Interviewer: The target is a ketosteroid isomerase family protein from Nonomuraea.

Target sequence: MDRDALELIRYFIKNQYFYTLDNNLSDAGRLFRESTVITFNGETLVGKDALPDYLTSLADEFNWSYSAHTVHVDAHPLADGTILALVKGHCMVSGQNQRFAQTFILVKDGDSYYVAHGIYQDISNDE

Starting minibinder: MIEIYESENGNVILYFEDDETGTRYYLFVLRVDEDTYIAQLIYIDKDGNRHYEFFRFKRKKEEQ

Designer: All structures and outcomes here are computed predictions, not laboratory measurements.

Interviewer: The first variant is E3->F/I13->L/F28->L. Binder E3 hydrogen-bonds to target H76, while I13 and F28 share target L84 and L86. What happens?

Designer: Predicted affinity is far lower, and the binder has no reliable placement. A lost hydrogen bond or reshaped hydrophobic contacts could be responsible.

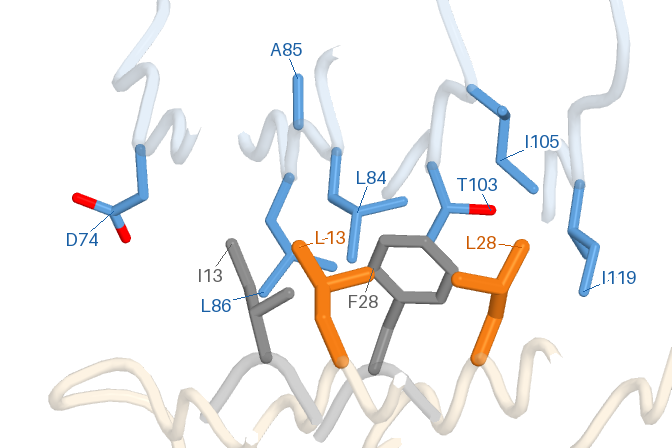
F28->L and I13->L near target D74, L84 and L86, with old side chains gray, new ones orange and target residues blue. Only one of the repeated predictions is pictured each time, with dashes for its possible hydrogen bonds; the discussion ignores those that don't recur across predictions.

Interviewer: And F28->Y alone? That ring, on the binder's third strand, rests against target L84, L86 and T103.

Designer: The modelled interaction gets much weaker, and its geometry becomes uncertain. Tyrosine adds only a hydroxyl, so this largely hydrophobic site probably lacks room or a hydrogen-bond partner for it.

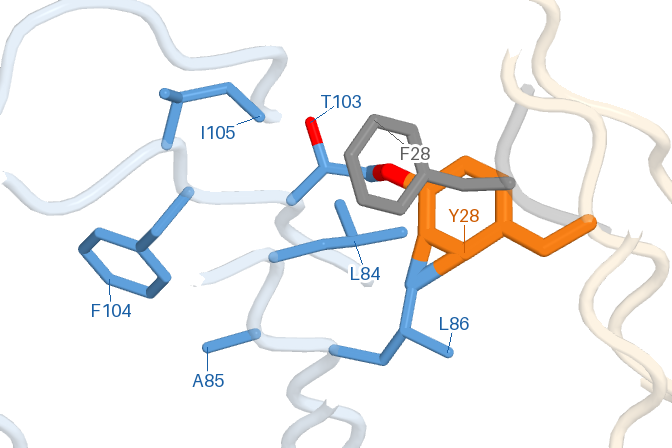
F28->Y beside target L84, L86 and T103.

Interviewer: Next is S7->G/R50->L/F54->K. Binder S7 hydrogen-bonds to target D74, R50 to the backbone of target S35, and F54 touches target Q121.

Designer: Predicted affinity hardly moves. Both hydrogen bonds go, but L50 keeps arginine's contacts with target V37 and H117, and K54 forms a salt bridge with target D126. Gains may offset losses.

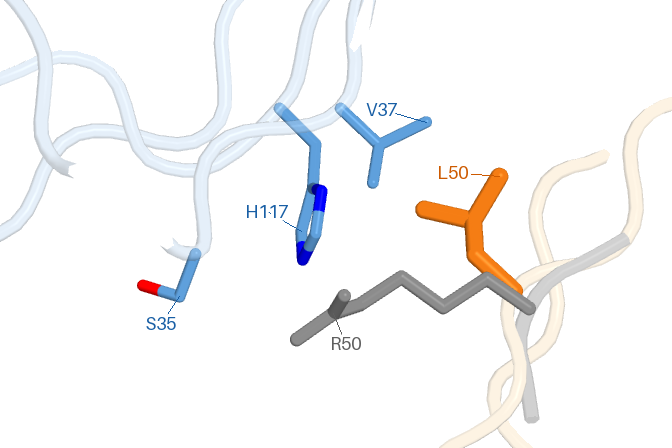
R50->L with target S35, V37 and H117.

Interviewer: What about Y26->F/F28->E/Q40->H? Binder Y26 and F28 share target L84, and Q40 hydrogen-bonds to the backbone of target I119.

Designer: The result is a far weaker modelled interaction, with no dependable arrangement. Placing glutamate's charge among leucines is a plausible cause, though the other swaps may contribute.

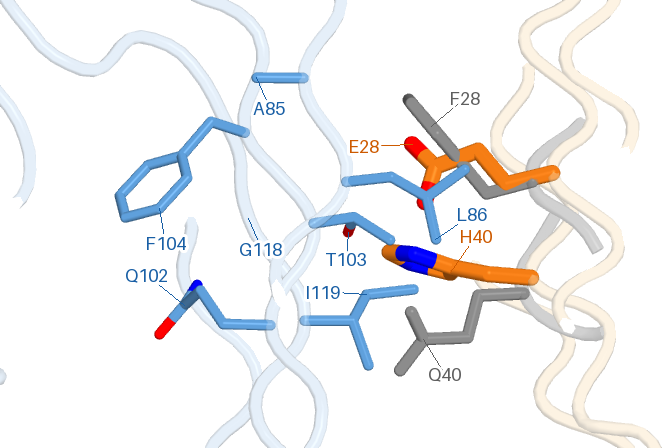
F28->E and Q40->H, overlaid on the earlier pose, near target L86, T103 and I119.

Interviewer: In the fifth strand, binder Y52 touches target V37 and hydrogen-bonds to target H117. What does Y52->F do?

Designer: It makes predicted affinity much higher, and this becomes the current lead. The hydrogen bond is gone, but the ring now meets target V37, I38, T39 and I119. Without its hydroxyl, it can apparently settle into a more hydrophobic position.

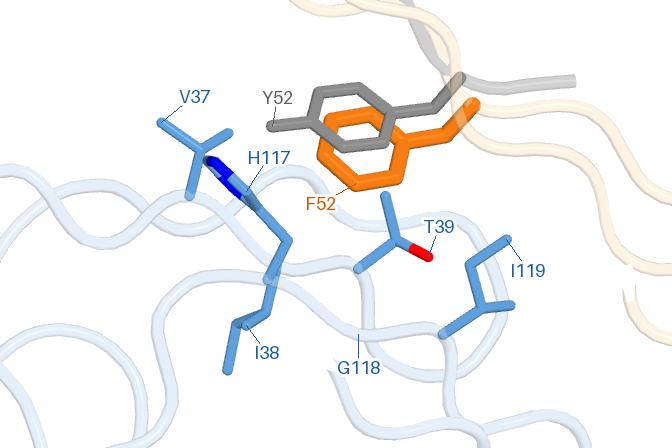
Y52->F among target V37, T39, H117 and I119.

Interviewer: Then I38->L, in the fourth strand, where the binder's isoleucine only grazes target A101 and I123?

Designer: The modelled interaction is weaker than the current lead's. Leucine sits more fully against target I123, but binder Q40 loses its hydrogen bond to target I119. The different branching may nudge neighbouring residues out of place.

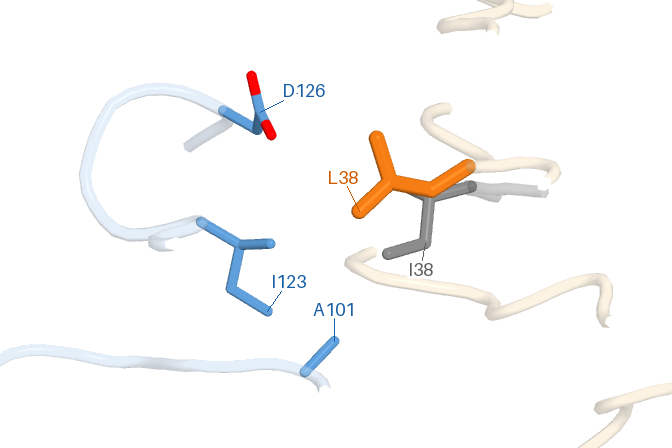
I38->L near target A101, I123 and D126.

Interviewer: Binder T36, on the same strand, has no lasting contact with the target. How does T36->N fare?

Designer: Predicted affinity stays about level. Asparagine reaches target E127, but touching the end of the chain seems to add little.

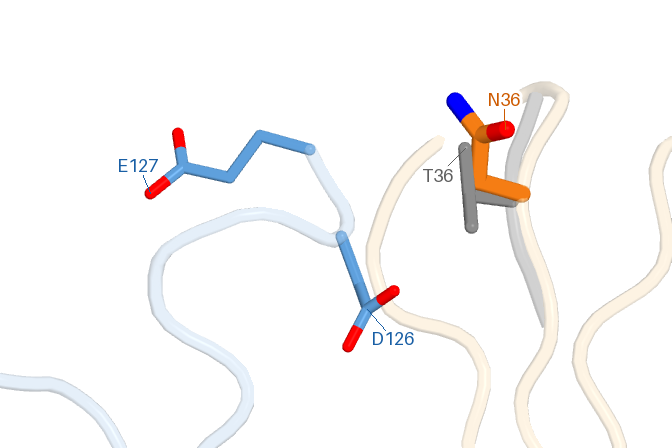
T36->N near target D126 and E127.

Interviewer: And R56->T? In the current lead, that fifth-strand arginine just brushes target I123.

Designer: Predicted affinity is far lower. Threonine scarcely reaches target D126, and binder L30, Q40 and I42 lose contacts. Arginine's reach and charge may suit this acidic end of the target, where it pairs with D126 in the starting design, but its slight contact in the current lead doesn't explain the drop.

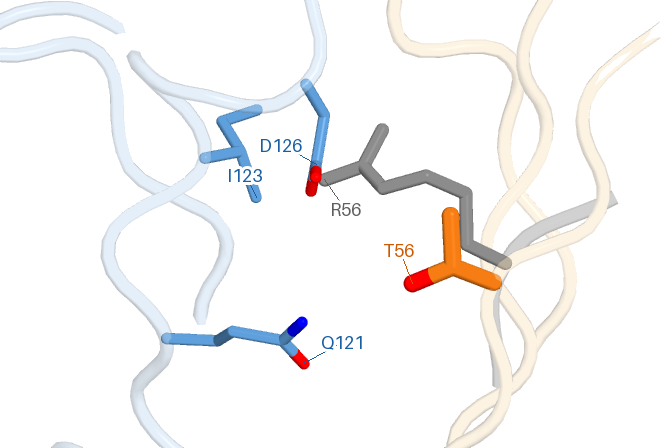
R56->T near target Q121, I123 and D126.

Interviewer: Take N9->I/I42->L/R50->A. Binder loop residue N9 skims target H72, I42 covers target I105 and H117 through I119, and R50 touches target S35, V37 and H117.

Designer: Together they give a weaker modelled interaction. I9 leans on target H72, but L42 loses target G118 and I119, and A50 keeps only target V37. That thinner coverage may be the cost.

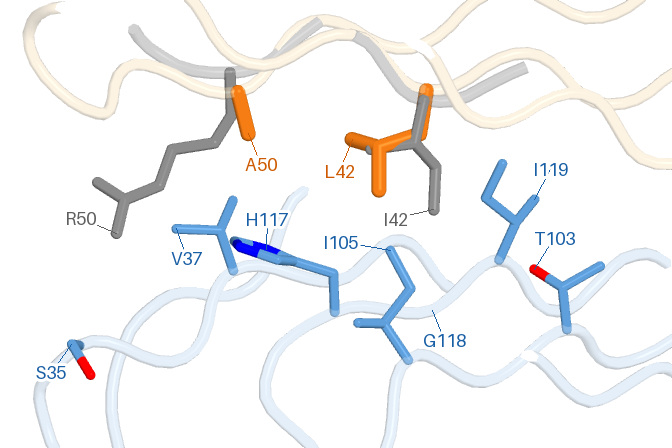
I42->L and R50->A with target V37, I105, H117 and I119.

Interviewer: What of R31->Y/V32->Q/F52->M? Binder R31 and V32 make backbone hydrogen bonds with target K88 and R99, and F52 spans target V37 through T39, plus I119.

Designer: Predicted affinity ends up much lower, with no trustworthy structure for the complex. Flexible methionine may replace a flat ring poorly, but nothing isolates its effect.

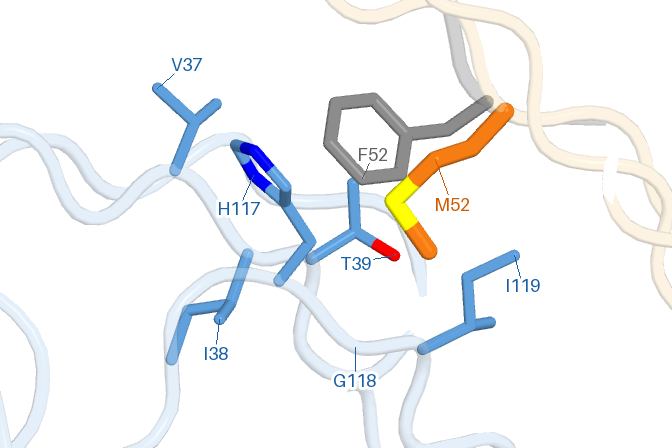
F52->M, overlaid on the earlier pose, near target V37, T39 and I119.

Interviewer: E8->S changes a binder loop residue with no consistent target contact. Does it matter?

Designer: The modelled interaction is essentially unchanged. Serine finds no steady partner either, which probably explains why.

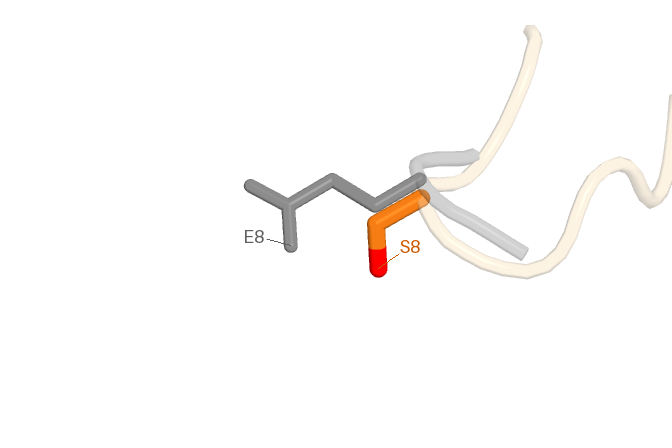
E8->S, with no target residue close enough to draw.

Interviewer: Now L41->F/F52->L/R56->K. Binder L41 and R56 lightly touch target I119 and I123 respectively, while F52 lies across target V37 through T39, plus I119.

Designer: This variant has lower predicted affinity. F41 stays marginal, L52 keeps the ring's partners, and K56 touches target D126. Leucine may fill the site less well, but the contacts don't identify a cause.

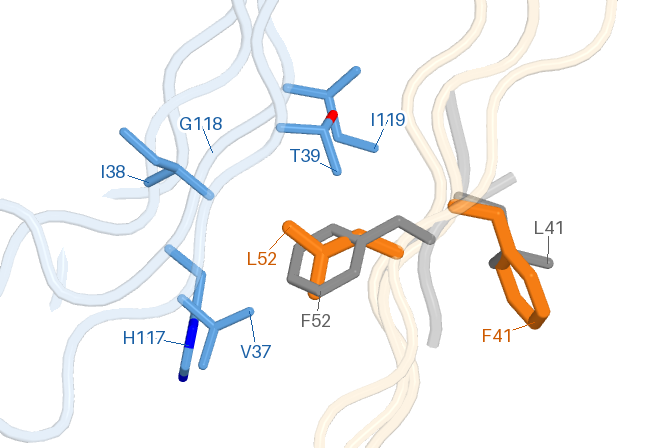
F52->L and L41->F near target V37, T39 and I119.

Interviewer: How about I13->F/I42->E/F52->Q? Binder I13 nestles against target H76, L84 and L86, while I42 and F52 both meet target I119.

Designer: The modelled interaction becomes far weaker. E42 and Q52 gain hydrogen bonds to target T103 and T39, but give up target I105 and V37, respectively. Bulkier F13 may also crowd binder F28, which loses target L86. The new polar bonds seem poor compensation for hydrophobic contact.

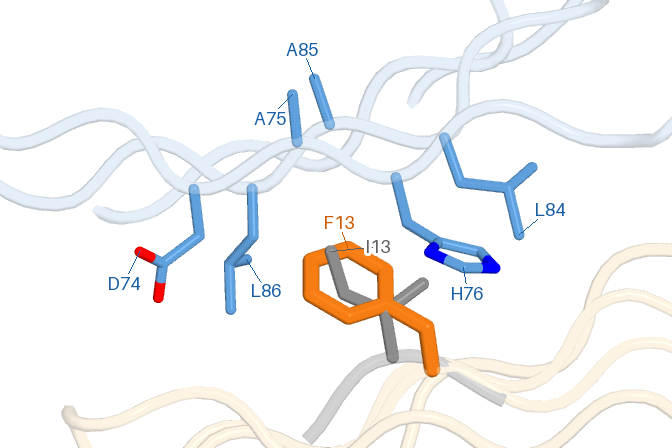
I13->F among target D74, H76, L84 and L86.

Interviewer: Next comes Y5->F/V29->I/V32->L. Binder Y5 touches target D74 and H76, V29 grazes target L86, and V32 meets target I123 and hydrogen-bonds through its backbone to target R99.

Designer: Predicted affinity is higher, so this becomes the current lead. F5 keeps only target H76, I29 stays peripheral, and L32 trades its contacts for target D126 and E127. The contacts don't show which swap helps.

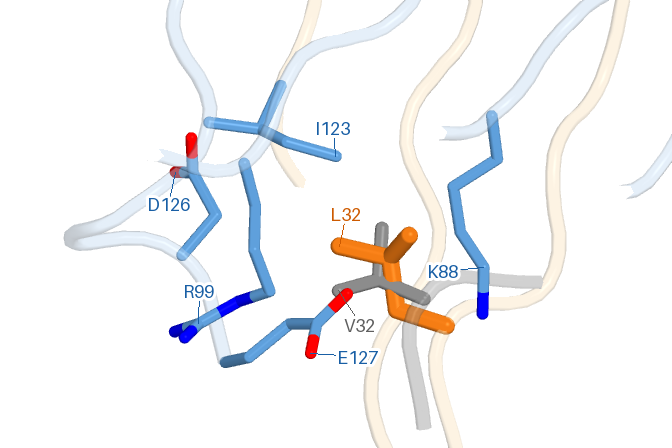
V32->L near target R99, I123, D126 and E127.

Interviewer: And Y26->I, where the binder's third-strand tyrosine lies against target L84 and I105?

Designer: That gives a much weaker modelled interaction. Isoleucine touches the same pair, but binder Q40 trades its bond to the target's I119 backbone for others, and I42 loses target G118. The broad ring may hold the two surfaces in a fit that a smaller, branched residue cannot.

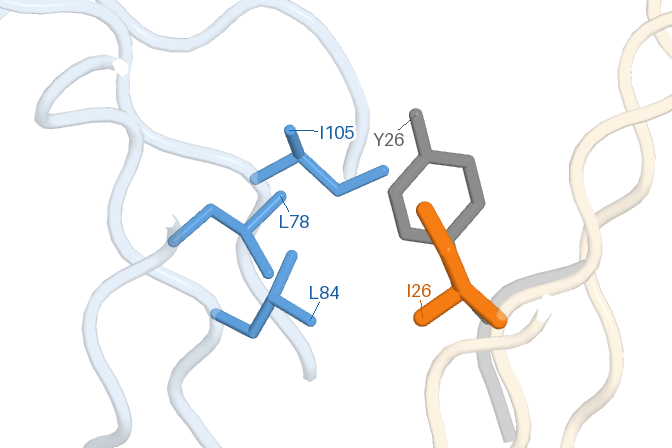
Y26->I beside target L78, L84 and I105.

Interviewer: What about E3->D/L32->A/R50->K? Binder E3 and R50 hydrogen-bond to target H76 and S35 respectively, and L32 touches target D126 and E127.

Designer: Predicted affinity is about the same, and the current lead stays. D3 keeps its bond, while K50 loses its bond but still touches target V37 and H117. With A32, backbone bonds to target R99 and K88 return, perhaps making up for leucine's contacts.

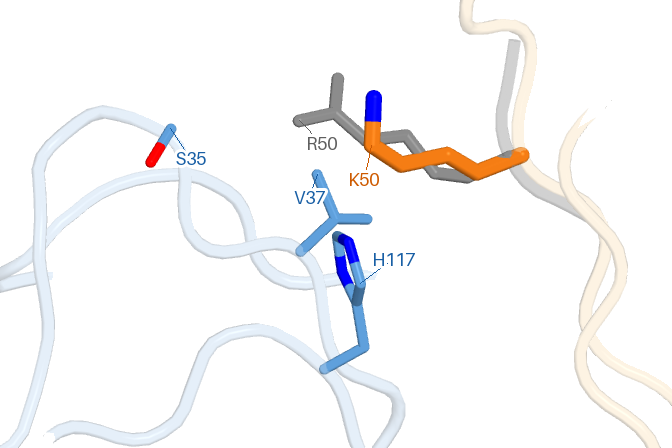
R50->K with target S35, V37 and H117.

Interviewer: Consider S7->L/L30->I/R56->K. Binder S7 hydrogen-bonds to target D74, L30 rests on target L86 and K88, and R56 now has a salt bridge with target D126.

Designer: The modelled interaction is far weaker, and the binder's position is unresolved. Leucine could crowd target D74, isoleucine could fit differently, or lysine could replace arginine poorly. These possibilities can't be separated.

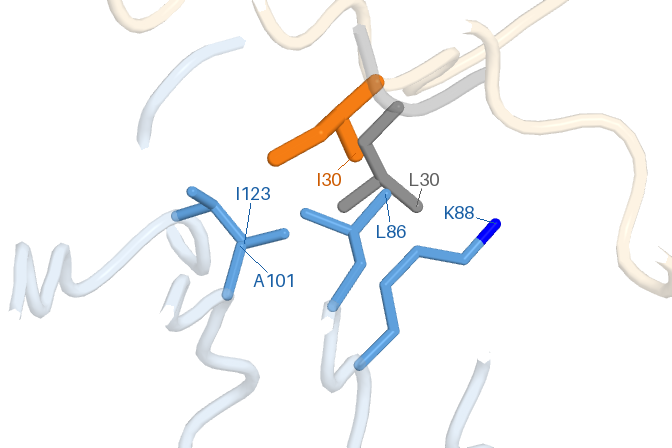
L30->I near target L86, K88 and A101.

Interviewer: Which design comes out best overall?

Designer: The one carrying Y5->F/V29->I/V32->L/Y52->F. Its predicted affinity is much higher than the starting design's, and its interface is modelled with confidence.

Final sequence: MIEIFESENGNVILYFEDDETGTRYYLFILRLDEDTYIAQLIYIDKDGNRHFEFFRFKRKKEEQ

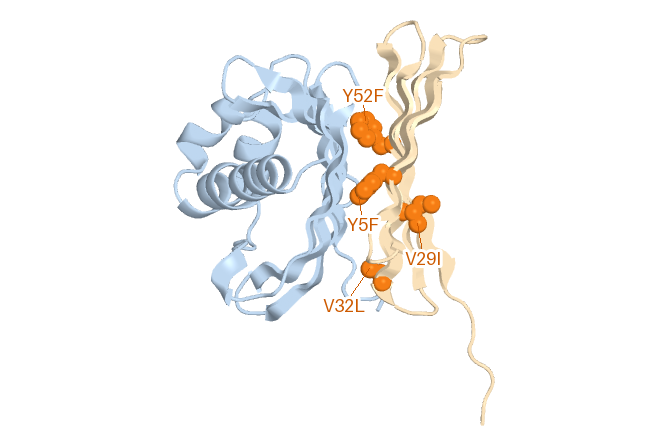
The final complex, with the target pale blue, the binder pale orange and side chains that differ from the start as orange spheres.

Interviewer: So what does this target want from a binder?

Designer: The predictions favor a closely fitting, mostly hydrophobic face against its strands. Single swaps give the clearest evidence: phenylalanine at binder 28 over target L84 and L86, phenylalanine at 52 by target V37 and I119, and tyrosine over isoleucine at 26. They also favor isoleucine over leucine at 38, and arginine over threonine at 56, near target D126.

Binder I13, L30 and I42 extend the hydrophobic face, N11 hydrogen-bonds to target D74, and Q40 to the backbone of target I119, though none is changed alone. Binder positions 8 and 36 look tolerant. Position 50 accepts leucine or lysine alongside other swaps, suggesting that a side chain long enough to reach target H117 may suffice.

The predictions argue against a hydroxyl on the rings at 28 and 52, against shrinking 26 or 56, and, more tentatively, against putting charged or polar side chains in place of the central hydrophobic ones, even when they add hydrogen bonds.